A lone phenylalanine stood out among the leucines and methionines lining the helical binding site of heat shock factor-binding protein 1-like protein 1. A 90-residue minibinder lay along this greasy stripe, gripping it with two helices. All structures and binding effects here were computed, so experiments could tell a different story.

Target: MDTRGPETPGGAVLRDAAENLIQELQEHFQALTATLTIRMEEMGHRIEDLQKNVNDLMVQAGIENSIKEQMLKA

Starting binder: LSSKRRRRIVDDAKDRIIDEVDDEKDAIQDIADSFEEPQEKIIRRLLENGIVDDDLADDLKDAGEDIVDGKLDEVEDIRDDYLDRLEALL

Folding the sequences together gives this model.
């Protein structure tokens, strides 16, 4: 007897359970990745803001020195 | 601006970046720890239903660890890049 037709009801239930569990695990890894990515992006913004603040301080200090040098020359 | 003041500004910023990255690595590990029990429950159900064997279950656990290790490596690379950028201001 050839059984190449549709799978049995028990086989369909196992396949559906497997697909659901595999999808649940995929969603779990996606949630872990997304949570960590969001946190790292927030850290990256804080670090970039720090870098910008340092750059601004260095530029301002250069301007102040130039003004001071001009006043001493007068 | 004295070279001493410039050096202090940069060194203070470097210290803050190191602290930010150390805190983030701790947070990443805490998040990873909070994901372990849900992950174990899913993998145990896969094992109990005969969907995976022990070897594949171990590979799936390793995949979760690789995600976390990859993020830890990325945070360290970000730290090192910004430390170099700050030093370049001197």
């Amino acid at each position: 007897m050839d059984t190449r037709g549709p799978e049995t009801p028990g086989g369909a239930v196992l396949r559906d359970a497997a697909e659901n569990l595999i999808q649940e695990l995929q969603e779990h890894f996606q949630a872990l990745t997304a949570t960590l990515t969001i946190r790292m992006e927030e850290m990256g913004h804080r670090i970039e803001d720090l870098q910008k603040n340092v750059n601004d301080l260095m530029v301002q200090a250069g301007i102040e020195n130039s003004i001071k040098e001009q006043m001493l020359k007068a | 601006l004295s070279s001493k003041r410039r050096r202090r500004i940069v060194d203070d910023a470097k210290d803050r970046i190191i602290d930010e990255v150390d805190d983030e690595k701790d947070a990443i590990q805490d998040i990873a720890d909070s994901f372990e029990e849900p992950q174990e429950k899913i993998i145990r159900r896969l094992l109990e239903n005969g969907i995976v064997d022990d070897d594949l279950a171990d590979d799936l656990k390793d995949a979760g660890e690789d995600i976390v290790d990859g993020k830890l490596d990325e945070v360290e690379d970000i730290r090192d890049d910004y430390l170099d950028r700050l030093e370049a201001l001197l």

Each variant made one replacement in the template, meaning the best design so far.

## I51V

Ile51, in the binder's connecting loop, rested against target Ala18. So here's the deal with the I51V variant: it was predicted to bind about the same, and the template stayed unchanged. Valine kept that contact and added target Ile22, so a smaller branched side chain apparently sufficed.

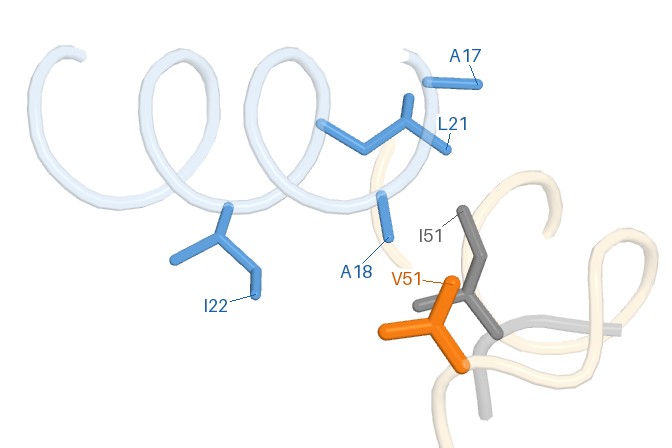
I51V near target Ala17, Ala18, Leu21 and Ile22, with the old side chain gray, the new one orange and target residues blue. Dashes in these pictures mark polar contacts in a single prediction; a bond that most other predictions lack is treated as absent in the text.

## A63M

Ala63, on the binder's second helix, touched target Phe29. A63M appeared beneficial to predicted binding and entered the template. Methionine had the same partner, but its longer, flexible side chain probably covered more of the ring.

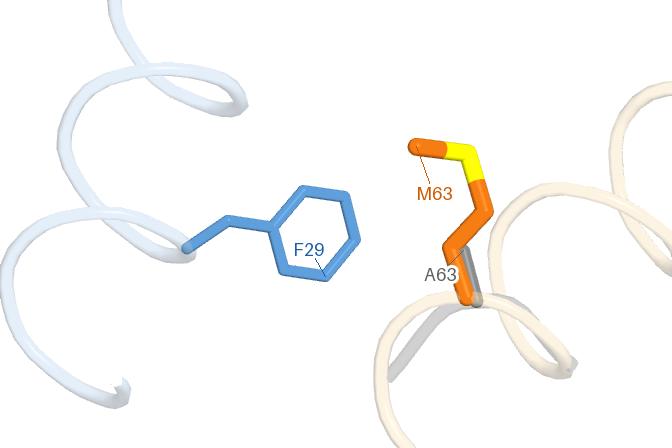
A63M beside target Phe29.

## F35H

Phe35, on the binder's first helix, lay against target His28, Ala31 and Leu32. With F35H, modelled association was on par with the template, which was retained. Histidine lost the Ala31 contact, and binder Gln39 lost its hydrogen bond to His28. New packing by binder Gln39 and Ile43 on target Phe29 and Leu25 may have compensated.

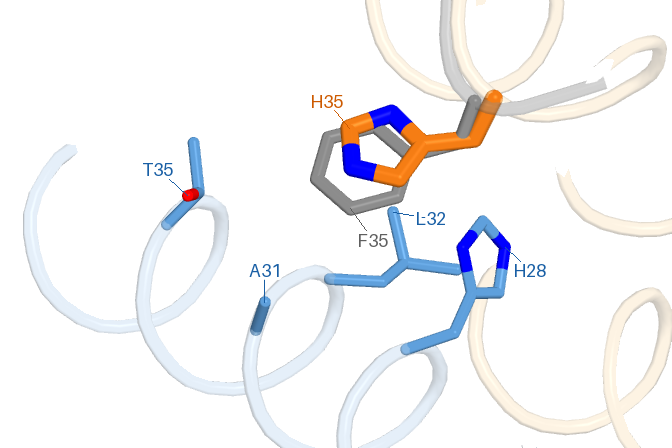
F35H with target His28, Ala31, Leu32 and Thr35.

## R45M

Binder Arg45, late in the first helix, leaned on target Leu21. The R45M variant was predicted to bind worse. Methionine still reached Leu21, while distant binder Ile9 lost target Leu57. Removing a positive charge near target Glu24, its salt-bridge partner in the starting design, possibly mattered.

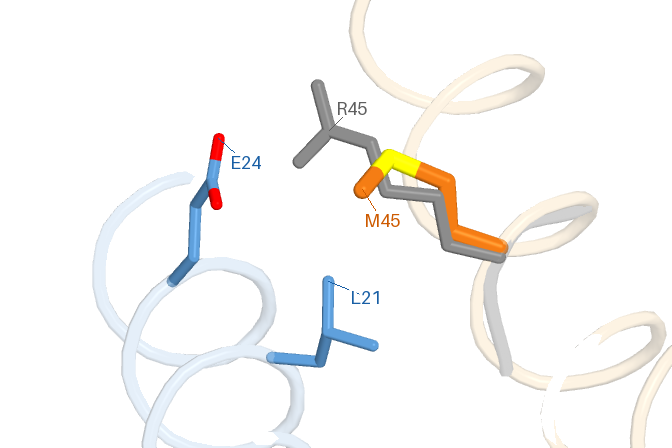
R45M with target Leu21 and Glu24.

## E24Q

The binder's own Glu24, on the first helix, contacted target Met43 and formed a salt bridge with target Arg39. E24Q appeared severely detrimental to computed binding. The variant could not be placed reliably on the target, leaving no contacts to explain why. Lost charge was only one possibility.

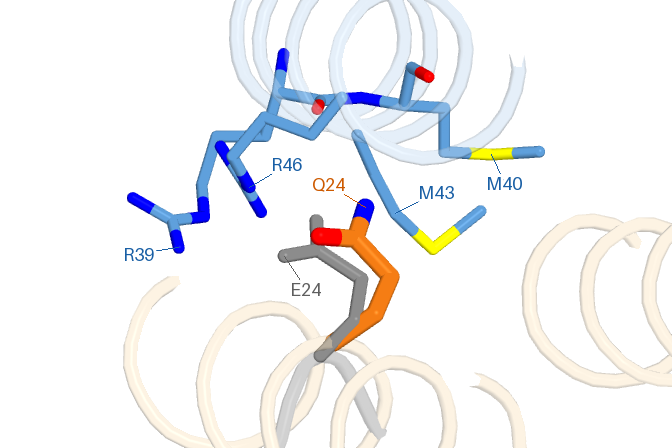
E24Q laid onto the earlier pose, with target Arg39, Met40, Met43 and Arg46.

## L60M

Binder Leu60, on the second helix, met target Leu25. For the binder carrying L60M, predicted association matched the template's, and leucine stayed. Methionine made the same contact, suggesting that either hydrophobic side chain could fill the space.

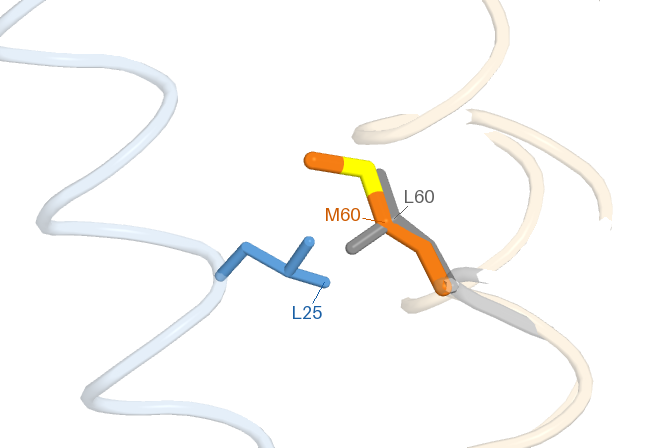
L60M beside target Leu25.

## E20Q

Binder Glu20, on the first helix, formed a salt bridge with target Arg46. The E20Q variant was predicted to bind far worse. No trustworthy pose emerged, but since glutamine keeps roughly the shape without the charge, the ion pair was probably important.

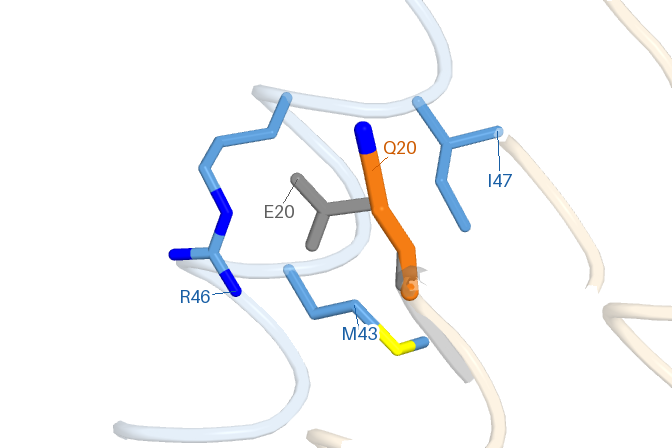
E20Q laid onto the earlier pose, with target Met43, Arg46 and Ile47.

## P38L

Pro38, within the binder's first helix, only grazed target His28. P38L appeared detrimental to modelled binding. The binder docked differently, with leucine just brushing target Glu48. Proline can bend a helix, and that shape may have suited this target.

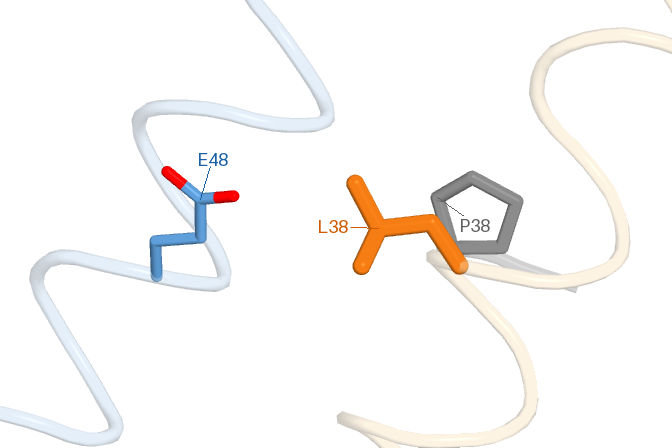
P38L near target Glu48, with the old binder laid onto the new pose.

## E24T

Binder Glu24 still lay against target Arg39 and Met43, pairing with the arginine's charge. With E24T, predicted association was favored over the template, and the replacement was kept. Threonine held both contacts and hydrogen-bonded to Arg39. Binder Glu20, Ala27 and Val68 gained packing on target Met43, Arg39 and Leu32 respectively, although binder Tyr82 lost its hydrogen bond to target Glu48. Charge loss alone therefore could not explain E24Q; a short polar side chain perhaps let the helices settle closer.

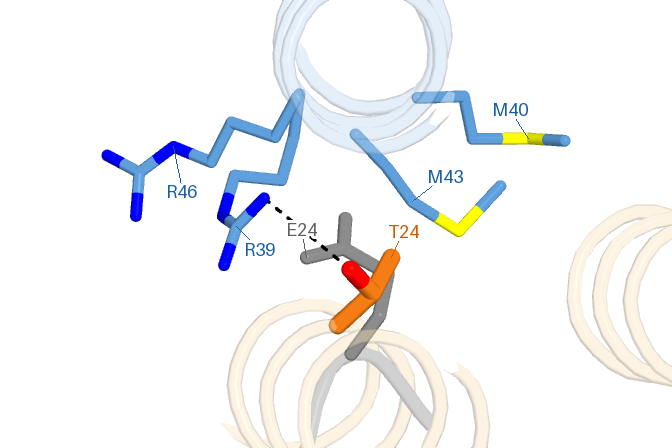
E24T with target Arg39, Met40, Met43 and Arg46.

## F35H with Thr24

In the updated template, binder Phe35 still touched target His28, Ala31 and Leu32. The F35H variant was again predicted to bind about the same and was not adopted. Histidine kept His28 and Leu32, so its ring seemed an adequate substitute. Elsewhere, binder Glu20 gained a salt bridge to target Arg39, and binder Arg5 lost target Ala61.

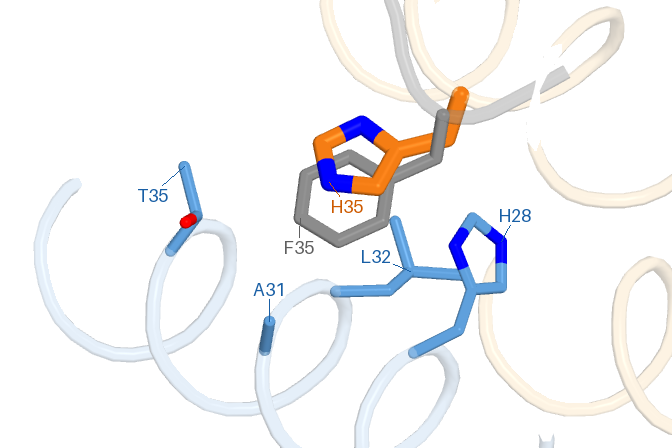
F35H among target His28, Ala31, Leu32 and Thr35.

## F35L

F35L removed the same binder ring from its seat on target His28, Ala31 and Leu32. It appeared detrimental to predicted binding. The pose shifted, taking leucine to target Met40 and Glu41, while binder Arg5 and Ile9 lost target Ala61 and Met58. Given the histidine results, flat shape seemed to matter more than greasiness.

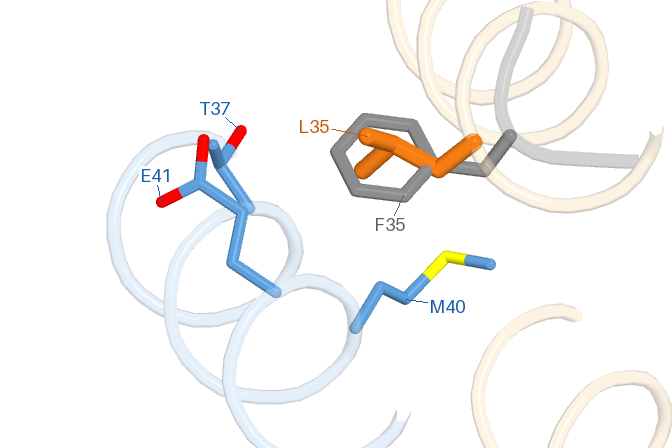
F35L near target Thr37, Met40 and Glu41, with the old binder laid onto the new pose.

## V75Y

Binder Val75, on the second helix, nestled against target Met40 and Met43. For the binder carrying V75Y, computed association was strongly disfavored. In a different pose, tyrosine touched target Phe29 and Leu32, hydrogen-bonding to target Thr33 and the backbone of Phe29 and Thr33. It was probably too bulky for valine's original space.

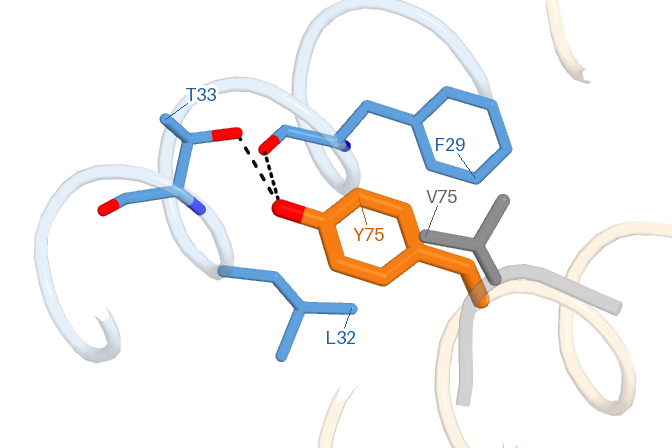
V75Y near target Phe29, Leu32 and Thr33, with the old binder laid onto the new pose.

## G64L

Binder Gly64, on the second helix, made only glancing contact with target Phe29 and Leu32. So here's the deal with G64L: it was predicted to bind worse. The complex rearranged, putting leucine on target Met43. Glycine may have been leaving necessary room for the target's side chains.

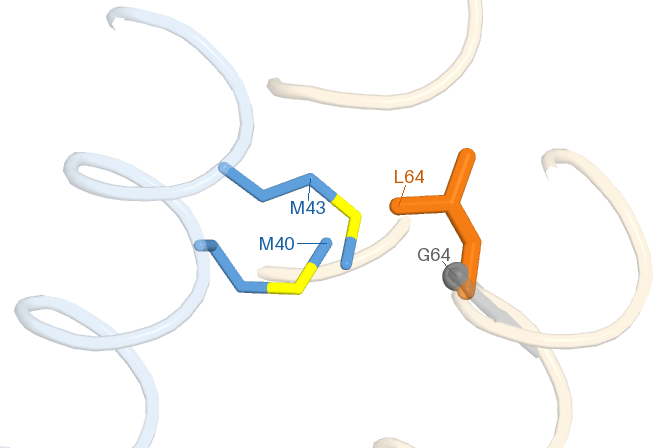
G64L near target Met40 and Met43, with the old binder laid onto the new pose.

## R45Y

Binder Arg45 now both touched target Leu21 and formed a salt bridge with target Glu24. R45Y appeared detrimental to modelled binding. Tyrosine kept only Leu21. Binder Phe35 and Gln39 gained contacts, but binder Ile42 and Val68 lost target His28 and Leu32. As with methionine, packing apparently could not replace the charge.

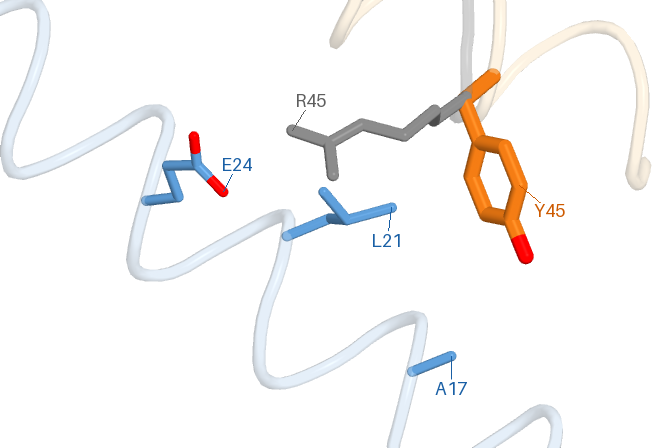
R45Y with target Ala17, Leu21 and Glu24.

## R5L

Binder Arg5, early in the first helix, touched target Ala61 and paired with target Glu64. With R5L, predicted association was on par with the template, so arginine stayed. Leucine kept Ala61 without the salt bridge, which probably contributed little at this edge of the interface.

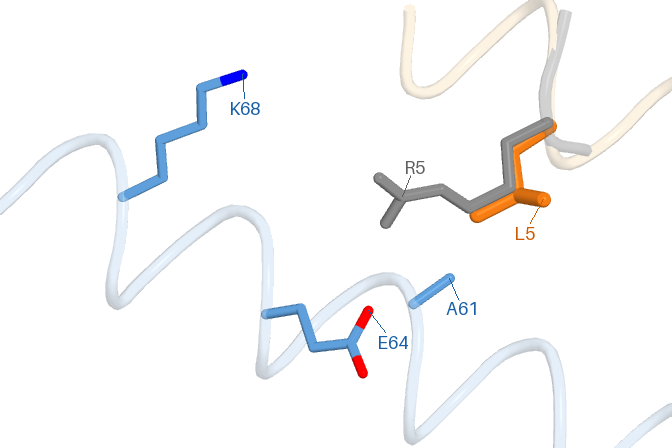
R5L with target Ala61, Glu64 and Lys68.

## F35D

F35D put a small acid where binder Phe35 covered target His28, Ala31 and Leu32. This variant was predicted to bind worse. Aspartate hydrogen-bonded to His28 and kept Leu32 but lost Ala31. Among other shifts, binder Gln39 lost its own bond to His28. A charge beside leucine was probably a poor trade for a ring.

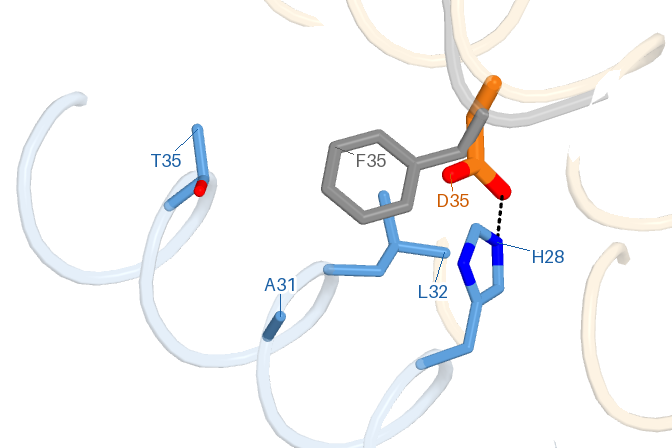
F35D with target His28, Ala31, Leu32 and Thr35.

## A13V

Binder Ala13, on the first helix, scarcely reached target Leu50 and Val54. A13V appeared detrimental to computed binding. The binder took another pose, with valine on target Ala18 and Ile22. The branched side chain may have crowded the original fit or weakened the helix.

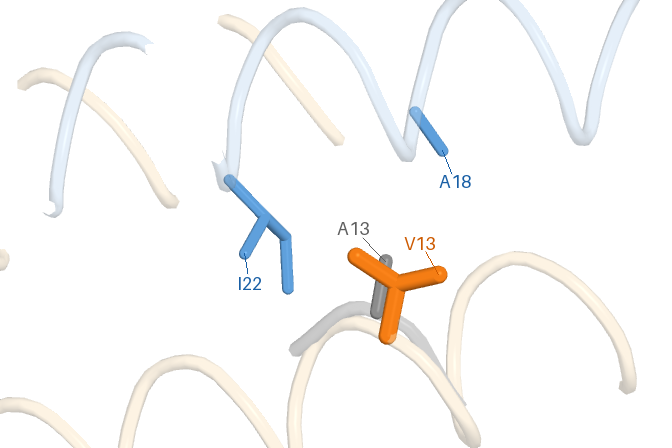
A13V near target Ala18 and Ile22, with the old binder laid onto the new pose.

## L46M

Binder Leu46, near the first helix's end, contacted target Leu21. For the binder carrying L46M, predicted association was favored, making it the template. Methionine spanned target Leu21, Ile22 and Leu25, its unbranched chain probably reaching farther across this hydrophobic patch.

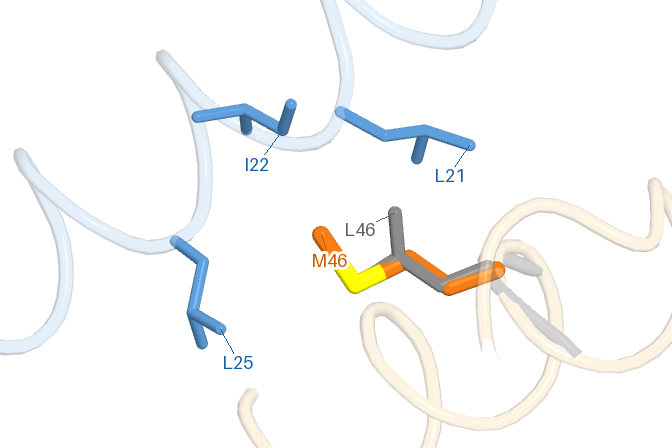
L46M with target Leu21, Ile22 and Leu25.

## E20Y

Binder Glu20 lay against target Met43, Arg46 and Ile47, retaining its salt bridge to Arg46. The E20Y variant was predicted to bind worse. In a changed pose, tyrosine met target Ile22, Leu25, Gln26 and Phe29, hydrogen-bonding to Gln26. Together with E20Q, this suggested that the acid helped hold the helices in register.

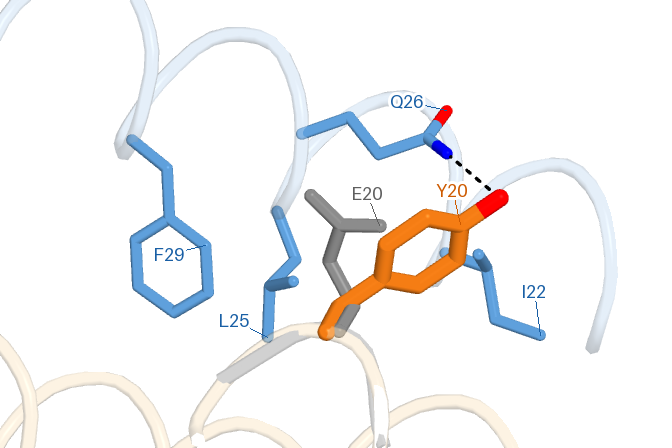
E20Y near target Ile22, Leu25, Gln26 and Phe29, with the old binder laid onto the new pose.

## What the predictions favored

The best design carried A63M, E24T and L46M. It was predicted to bind far better than the starting binder, with a confidently modelled interface.

Final binder: LSSKRRRRIVDDAKDRIIDEVDDTKDAIQDIADSFEEPQEKIIRRMLENGIVDDDLADDLKDMGEDIVDGKLDEVEDIRDDYLDRLEALL

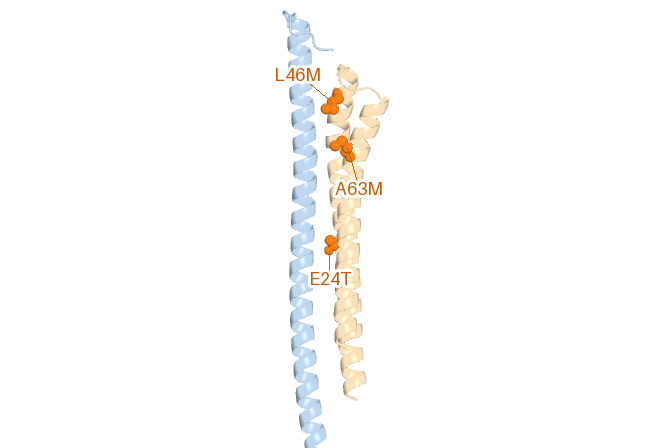
The final complex, with the target pale blue, the binder pale orange and side chains differing from the start as orange spheres.

The predictions favored a long hydrophobic face, including binder Ile28, Ile31, Ile42, Ile67 and Val75, with flexible methionines at 46 and 63 covering the target's Leu21 patch and Phe29. Binder position 35 did best with a flat ring, either phenylalanine or histidine. Alongside that face, the preferred binder residues were an acid at 20 for target Arg46, a short polar threonine at 24 for target Arg39, and arginine at 45 for target Glu24.

Binder positions 5, 51 and 60 tolerated the replacements tried. The predictions argued against adding bulk at 13, 64 or 75, replacing Pro38 with leucine, putting glutamine at 24, or removing the charges at 20 and 45.